User: The target is a lysozyme from Betaproteobacteria: MIMVFTPTPTPTPTPTPTPTPTPTAPAVPGLNAFVDLSHLHTDLDLPVARDAGLVGLLHKATQGATFTDPAWSDRARQARDLGLLLGAYHFCTNEPVEAQLDHFLGVLRVTGCEGVLPCLDWEPNPIAAQGTMTQASLVALIDRFHDSTGLYPVLYGGYWMLQALSTRQPLGHIGQCPLWQGFYSSAFGWLSDIWERWTLLQYTDGHFGPRPRDFPGLGAVDRDTFNGTLPEAQAFWRTHALRG

The starting minibinder is: MSLVLVLANYDEDDKDPDIRVIQGIEDISIEELKELVKDYKIVQIYDGVKLIKKYEVTEDGELIEVEVE

Predicted structure:
Amino acid sequence: MIMVFTPTPTPTPTPTPTPTPTPTAPAVPGLNAFVDLSHLHTDLDLPVARDAGLVGLLHKATQGATFTDPAWSDRARQARDLGLLLGAYHFCTNEPVEAQLDHFLGVLRVTGCEGVLPCLDWEPNPIAAQGTMTQASLVALIDRFHDSTGLYPVLYGGYWMLQALSTRQPLGHIGQCPLWQGFYSSAFGWLSDIWERWTLLQYTDGHFGPRPRDFPGLGAVDRDTFNGTLPEAQAFWRTHALRG
Amino acid sequence: MSLVLVLANYDEDDKDPDIRVIQGIEDISIEELKELVKDYKIVQIYDGVKLIKKYEVTEDGELIEVEVE
């Protein structure tokens, strides 16, 4: 008589649950292939950045009536040689409007203005001798810029500009300036009655704001996204850039 | 609440405006602020258009609050 042993079933190992993936942060909208710089950024490799997909560079040219960014001339040349879309920005002060306009356009003329997207940067200025530009002076600067060039410049402003603009004062042609908005939020910008959309969005200063906050070859950096496709960015430069 | 930080280096003889403006952040601790501003001489903090805090930065990296006018 042979006893048949019923083997105790070996328990099938219970699979370890796969961790639930963390929700992915929203992607940066638009063509996220722009950076903005000044002489304060050092140790840059623009060829590496271009090879990594950089399309354009917005660079400080001037501030107030007399300051020229010492990195502008060389980096503007590098950007052109690499085939980048190139913009120049003027940091606005409360110095006389005509002196600031003459200085900004003068520097661009000397270094070569053909194809350069002109930008005004309107932000608080802690240098008391220069001061922070008023809305009335900004309106005047935009009008004088247009009289001299036939263009409305791109206007950069952030959260401070959102609060500083007053519809109880004349806006002049501020709303004709394409908006370059600084806003470090996953909401990816704000809208107002002045503008229906941003043209460029600075969504990070390299430290705050949504990721990515760096760019290959440039490190932590101000990153900007263009509201459109690459062909649309190229068309925007063709219509809004200075002519030599 | 969204803050705007304005960081600067300059003196009366320096015409090179070393300014950085950091747009719209929710909050910053004093320790995080000290690290962020260690290479600057002047710090201003705005709430909207209202300047609410001013600091000068010592050689040792301490923040000295300055009266806001």

Model: All structures and binding effects here are predictions from computer models, not measurements.

User: Trial 1 makes L36→W in the binder's helix and Y46→P in its third strand. L36 rests on the target's F208, and Y46 on P124 and W160. What happens?

Model: The pair is predicted to be severely damaging, and no reliable bound arrangement emerges. Proline may disrupt the strand, or tryptophan may be too bulky, but their effects cannot be separated.

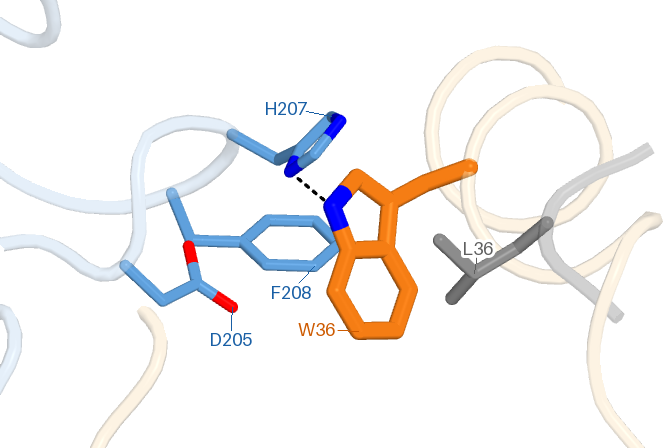
Binder replacement L36→W near target D205, H207 and F208, with the old side chain gray, the new one orange and target residues blue. These views use one predicted model apiece and draw its polar contacts as dashes; the description keeps to bonds found in a majority of the models.

User: Trial 2 makes K15→Y, R20→T and I25→L in the second strand. K15 grazes the target's F67, R20 has no stable partner, and I25 lies against F208.

Model: This is a poorer predicted binder than the starting design. Y15 still grazes F67, T20 brushes L40, and L25 stays on F208, so the contacts do not explain the decline.

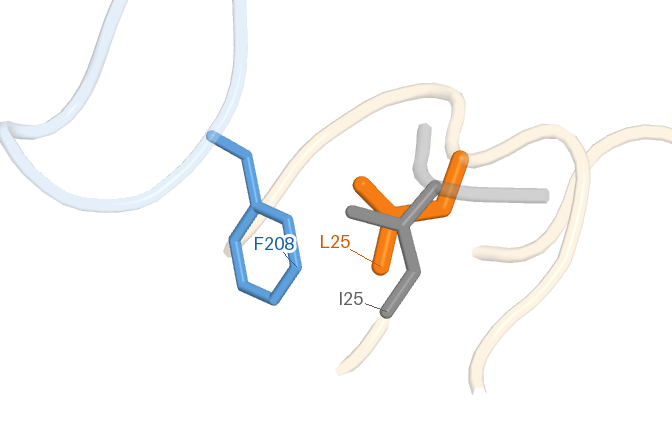
I25→L beside target F208.

User: What about trial 3, D18→E in the second strand with L36→M? The old residues touch the target's L40 and F208, respectively.

Model: Both together are predicted to be tolerated, with essentially no change. Each keeps its partner, probably because glutamate preserves the charge and methionine remains a flexible, nonpolar match for F208. The starting design stays the running best.

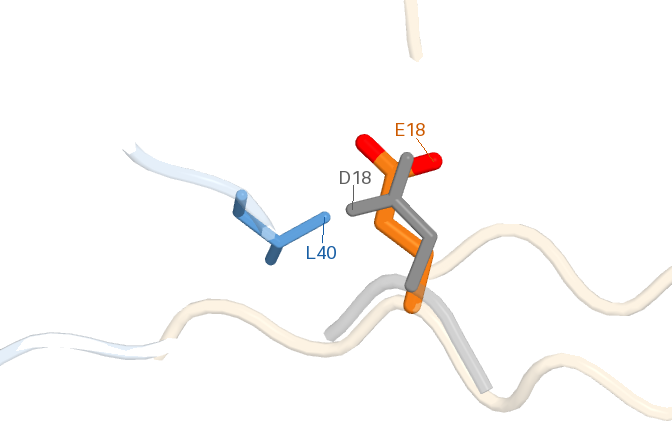
D18→E beside target L40.

User: Trial 4 pairs Y10→W in the first strand, where Y10 leans on the target's I127, with I25→L at F208.

Model: Predicted binding is about the same, and neither replacement is kept. W10 still offers I127 an aromatic face, and L25 still meets F208. This hints that the decline in trial 2 came from K15→Y or R20→T.

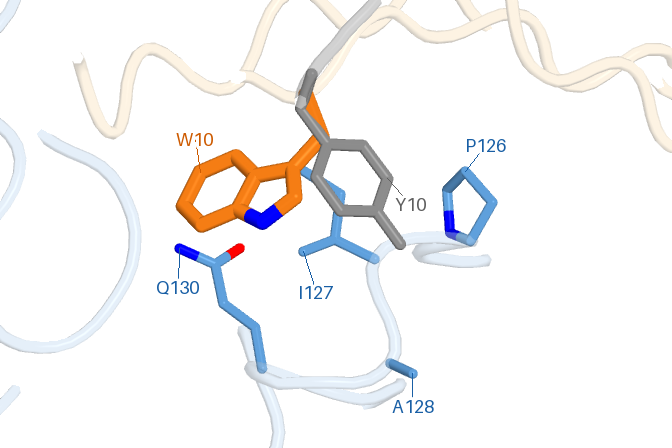
Y10→W near target P126, I127, A128 and Q130.

User: Trial 5 makes D16→N in the second strand and V37→I in the helix. D16 hydrogen-bonds to the target's H39 and touches F67, while V37 has no lasting contact.

Model: The prediction is largely unchanged, so the running best stands. N16 keeps F67 but loses the bond to H39, and I37 still has no partner. That hydrogen bond appears dispensable.

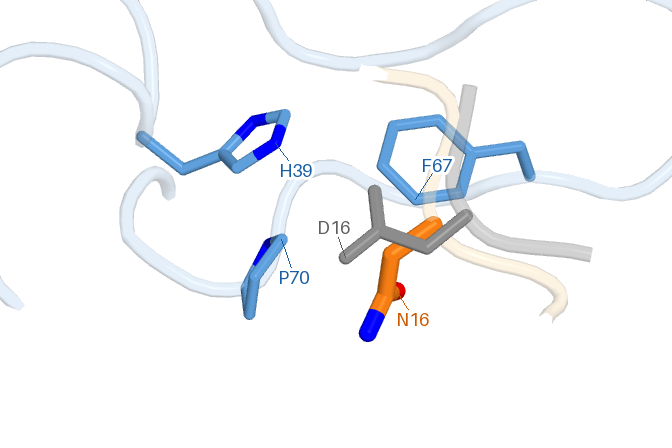
D16→N near target H39, F67 and P70.

User: Trial 6 combines Y10→R, D16→E and, in the third strand, Q44→I. On the target, Y10 touches I127, D16 meets H39 and F67, and Q44 rests on P126.

Model: The variant is predicted to bind more weakly. R10 leaves I127, E16 loses H39 and only skims F67, and I44 stays on P126. Reduced packing on nonpolar I127 and F67 is a plausible cause, though no replacement is isolated.

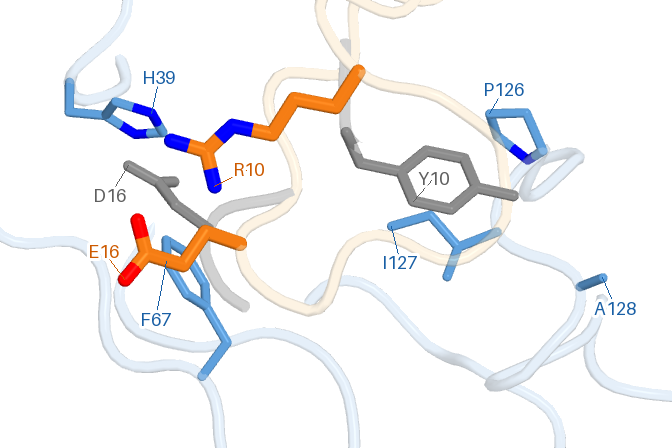
D16→E and Y10→R near target H39, F67, P126, I127 and A128.

User: Trial 7 makes I19→H and Q23→R in the second strand. I19 nestles against the target's F91, P126 and I127. Q23 hydrogen-bonds to E123 and the Y159 backbone, and touches G158, G182 and Y184.

Model: The result is a far poorer predicted binder, with no dependable placement on the target. Histidine brings polarity to a nonpolar patch, and arginine may be too long for glutamine's pocket. Either could be responsible.

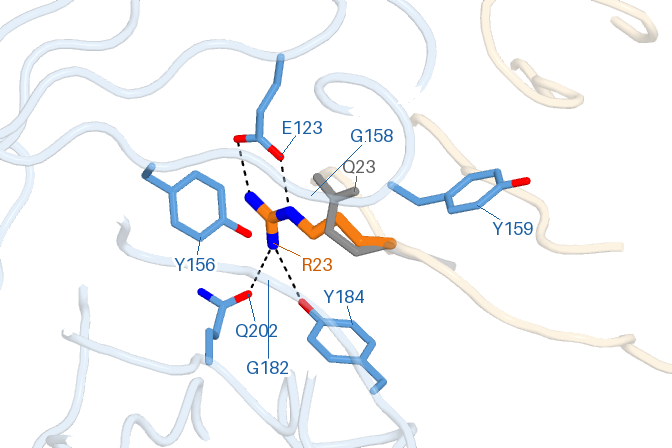
Q23→R among target E123, Y156, G158, Y159, G182, Y184 and Q202.

User: How does trial 8 fare, with I25→M and Y46→K? I25 contacts the target's F208, and Y46 spans P124 and W160.

Model: It is predicted to bind much more weakly. M25 hardly reaches F208, and K46 keeps P124 but loses W160. Although the binder's V21 picks up P124, weaker packing against both target aromatics probably outweighs that.

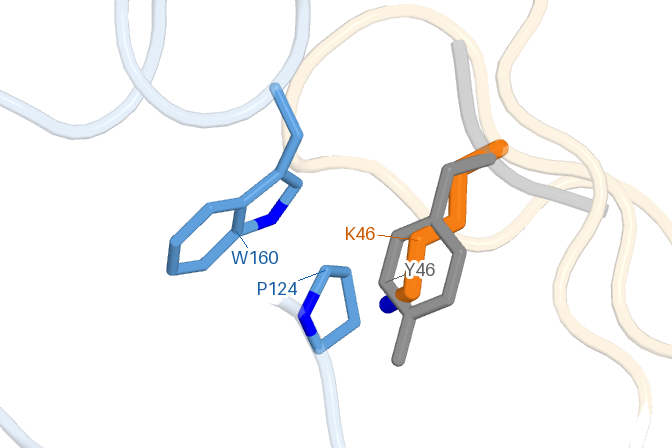
Y46→K beside target P124 and W160.

User: Trial 9 makes S2→F in the opening loop and V21→T in the second strand. S2 touches the target's Y159, and V21 sits against E123.

Model: This pair is predicted to be advantageous and becomes the running best. F2 contacts both Y159 and F183, while T21 hydrogen-bonds to E123. The binder's Q23 gives up G158 and the Y159 backbone, bonding instead to Y156 and, backbone to backbone, to Y184. Its V4 loses packing on W160.

A ring suits aromatic neighbors, and a hydroxyl suits a carboxylate, so either replacement may contribute.

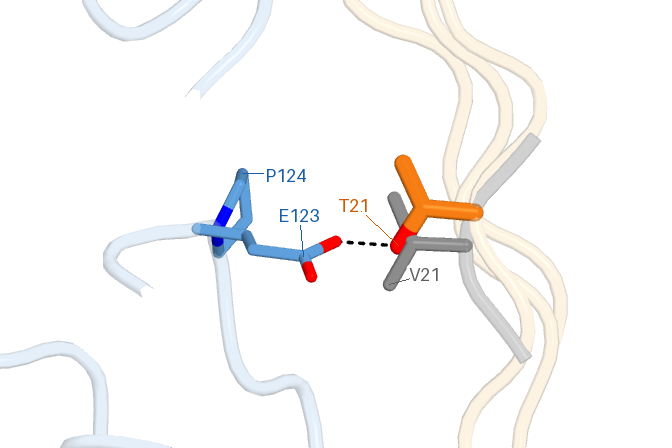
V21→T near target E123 and P124.

User: Trial 10 adds V4→T and N9→I in the first strand, and V49→A in a loop. V4 now only skims the target's Y159 and W160, N9 grazes I127, and V49 touches Q163 and A164.

Model: The design is predicted to bind more tightly, and all three carry forward in the running best. T4 settles on W160, I9 still grazes I127, and A49 keeps both partners. Elsewhere, the binder's P17 gains Q130 and its I19 loses P126. A closer fit around the target's W160 helix may help, but the credit cannot be divided.

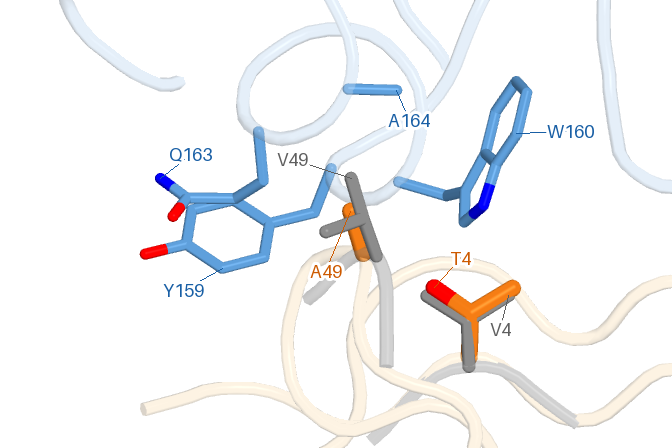
V49→A and V4→T near target Y159, W160, Q163 and A164.

User: Trial 11 makes R20→N, Q44→I and Y46→F. In the running best, R20 forms a salt bridge with the target's D205, Q44 touches P126, and Y46 meets P124 and W160.

Model: These replacements are predicted to be damaging. N20 loses the salt bridge, while I44 and F46 keep their partners. The binder's P17 loses Q130, though D18 and Q23 gain hydrogen bonds to H39 and E123. The cost could lie in the missing charge, the missing tyrosine hydroxyl, or Q44→I, which also featured in trial 6.

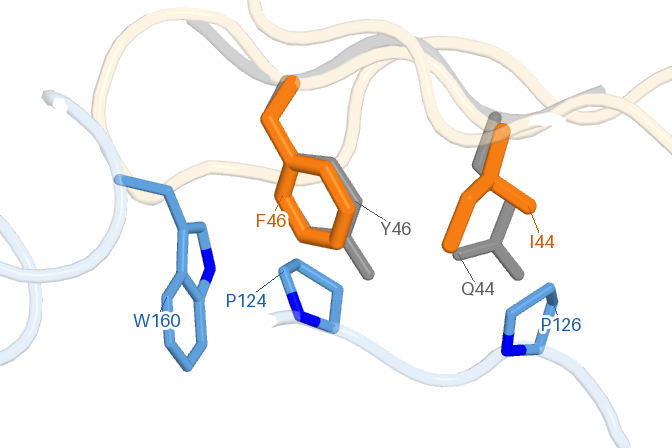
Y46→F and Q44→I near target P124, P126 and W160.

User: Trial 12 combines F2→L, R20→N and Q44→R. F2 lies on the target's Y159 and F183, R20 pairs with D205, and Q44 rests on P126.

Model: The set is predicted to be tolerated, with no clear gain, and is not kept. L2 holds both aromatics and R44 holds P126, so position 2 apparently needs no ring. N20 again lacks the salt bridge. Unless something compensates here, that points to Q44→I or Y46→F as the trouble in trial 11.

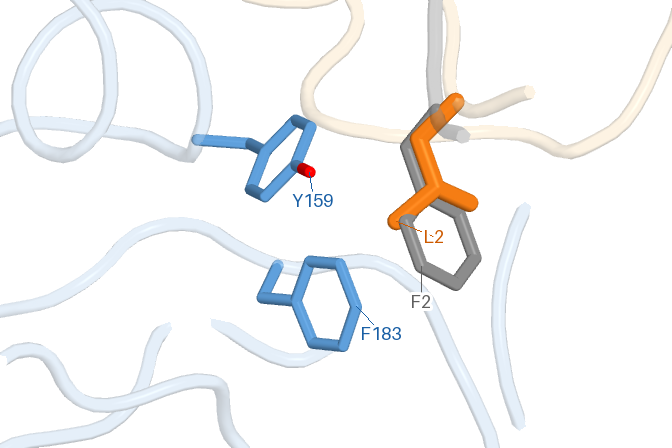
F2→L beside target Y159 and F183.

User: Trial 13 makes T4→W and, in the second strand, I22→F. T4 touches the target's W160, and I22 sits against Y184 and F208.

Model: A poorer predicted binder results, and its position on the target shifts. W4 finds no stable partner, and F22 keeps F208 but trades Y184 for H207. The binder's F2 loses Y159 and F183, and V6 loses P124, as L3 moves onto Y159 and L5 and L7 onto P124. The added bulk probably displaces the first strand.

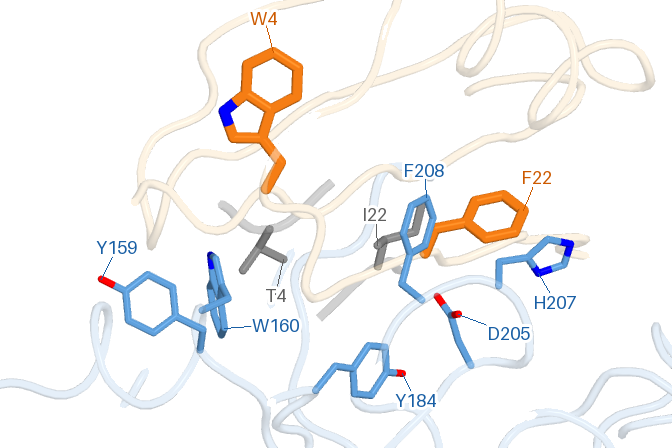
I22→F and T4→W near target Y159, W160, Y184, D205, H207 and F208.

User: Trial 14 pairs Y46→D with G48→T in the adjoining loop. Y46 covers the target's P124 and W160, while G48 lightly touches Y159, W160 and Q163.

Model: The effect is predicted to be heavily damaging. D46 only brushes W160, and T48 only Q163. The binder shifts, with A8 leaving P126 and P17 leaving Q63 and F67, despite new contacts that include a salt bridge from D16 to the target's K60. A short, charged aspartate probably cannot replace the ring, and the loop may also need glycine's flexibility.

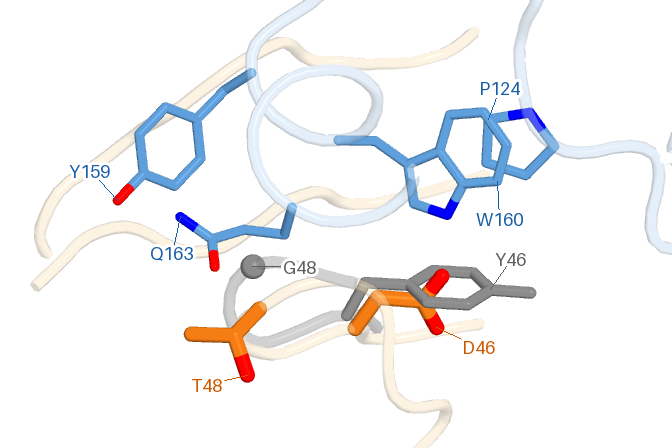
Y46→D and G48→T near target P124, Y159, W160 and Q163.

User: Trial 15 makes P17→I and Q23→N in the second strand, and I45→V in the third. P17 touches the target's Q63, F67 and Q130. Q23 hydrogen-bonds to Y156 and the Y184 backbone and rests against G182 and Y184. I45 has no regular partner.

Model: This variant is predicted to bind more weakly than the running best. N23 keeps those contacts and adds hydrogen bonds to Y184 and Q202, while V45 remains uninvolved. I17 keeps F67 but exchanges Q63 and Q130 for I127. The binder's D16, I19 and I42 lose F67, N125 and P126, respectively. Removing proline may loosen the packing more than the extra hydrogen bonds repay.

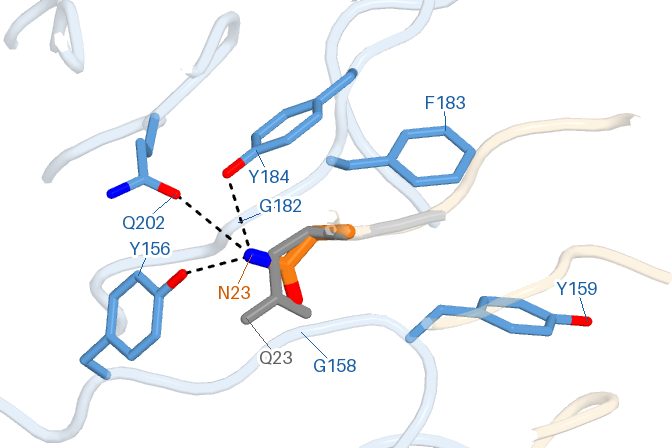
Q23→N among target Y156, G158, Y159, G182, F183, Y184 and Q202.

User: Which design is best overall?

Model: The design from trial 10, carrying S2→F, V4→T, N9→I, V21→T and V49→A. It has a confidently modelled interface and is predicted to bind much more tightly than the start.

Its sequence is: MFLTLVLAIYDEDDKDPDIRTIQGIEDISIEELKELVKDYKIVQIYDGAKLIKKYEVTEDGELIEVEVE

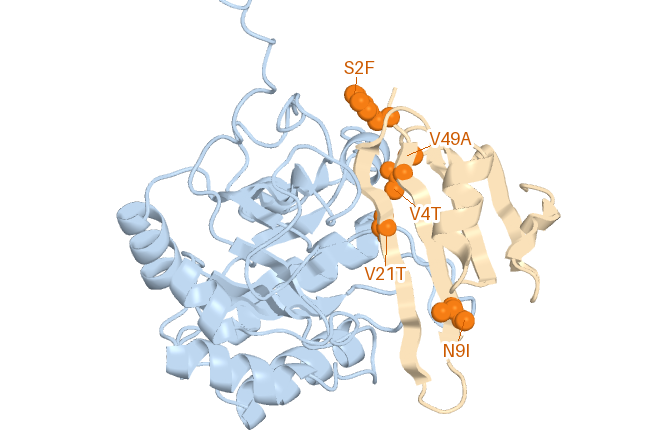
The final complex, with the target pale blue, the binder pale orange and side chains that differ from the start as orange spheres.

User: What does this target want from a binder?

Model: The predictions favor nonpolar packing around a polar center, though every trial combines replacements, so individual preferences are inferences.

For packing, they favor phenylalanine or leucine at binder position 2 against the target's Y159 and F183, an aromatic at 10 against I127, and tyrosine at 46 across P124 and W160. The binder's P17 suits F67, I19 suits F91 and I127, and aliphatic residues at 22, 25 and 36 suit F208. Small side chains fit at 4 and 49, along the W160 helix.

At the center, they favor threonine at 21 for the target's E123 and glutamine at 23 for Y156 and Y184. The binder's D16 bond to H39 and R20 bridge to D205 seem less important.

They disfavor combinations that put proline or a charge at 46, bulky rings at 4 and 22, histidine at 19 with arginine at 23, or isoleucine at 17 or 44. Extra polar contacts do not appear to make up for lost packing.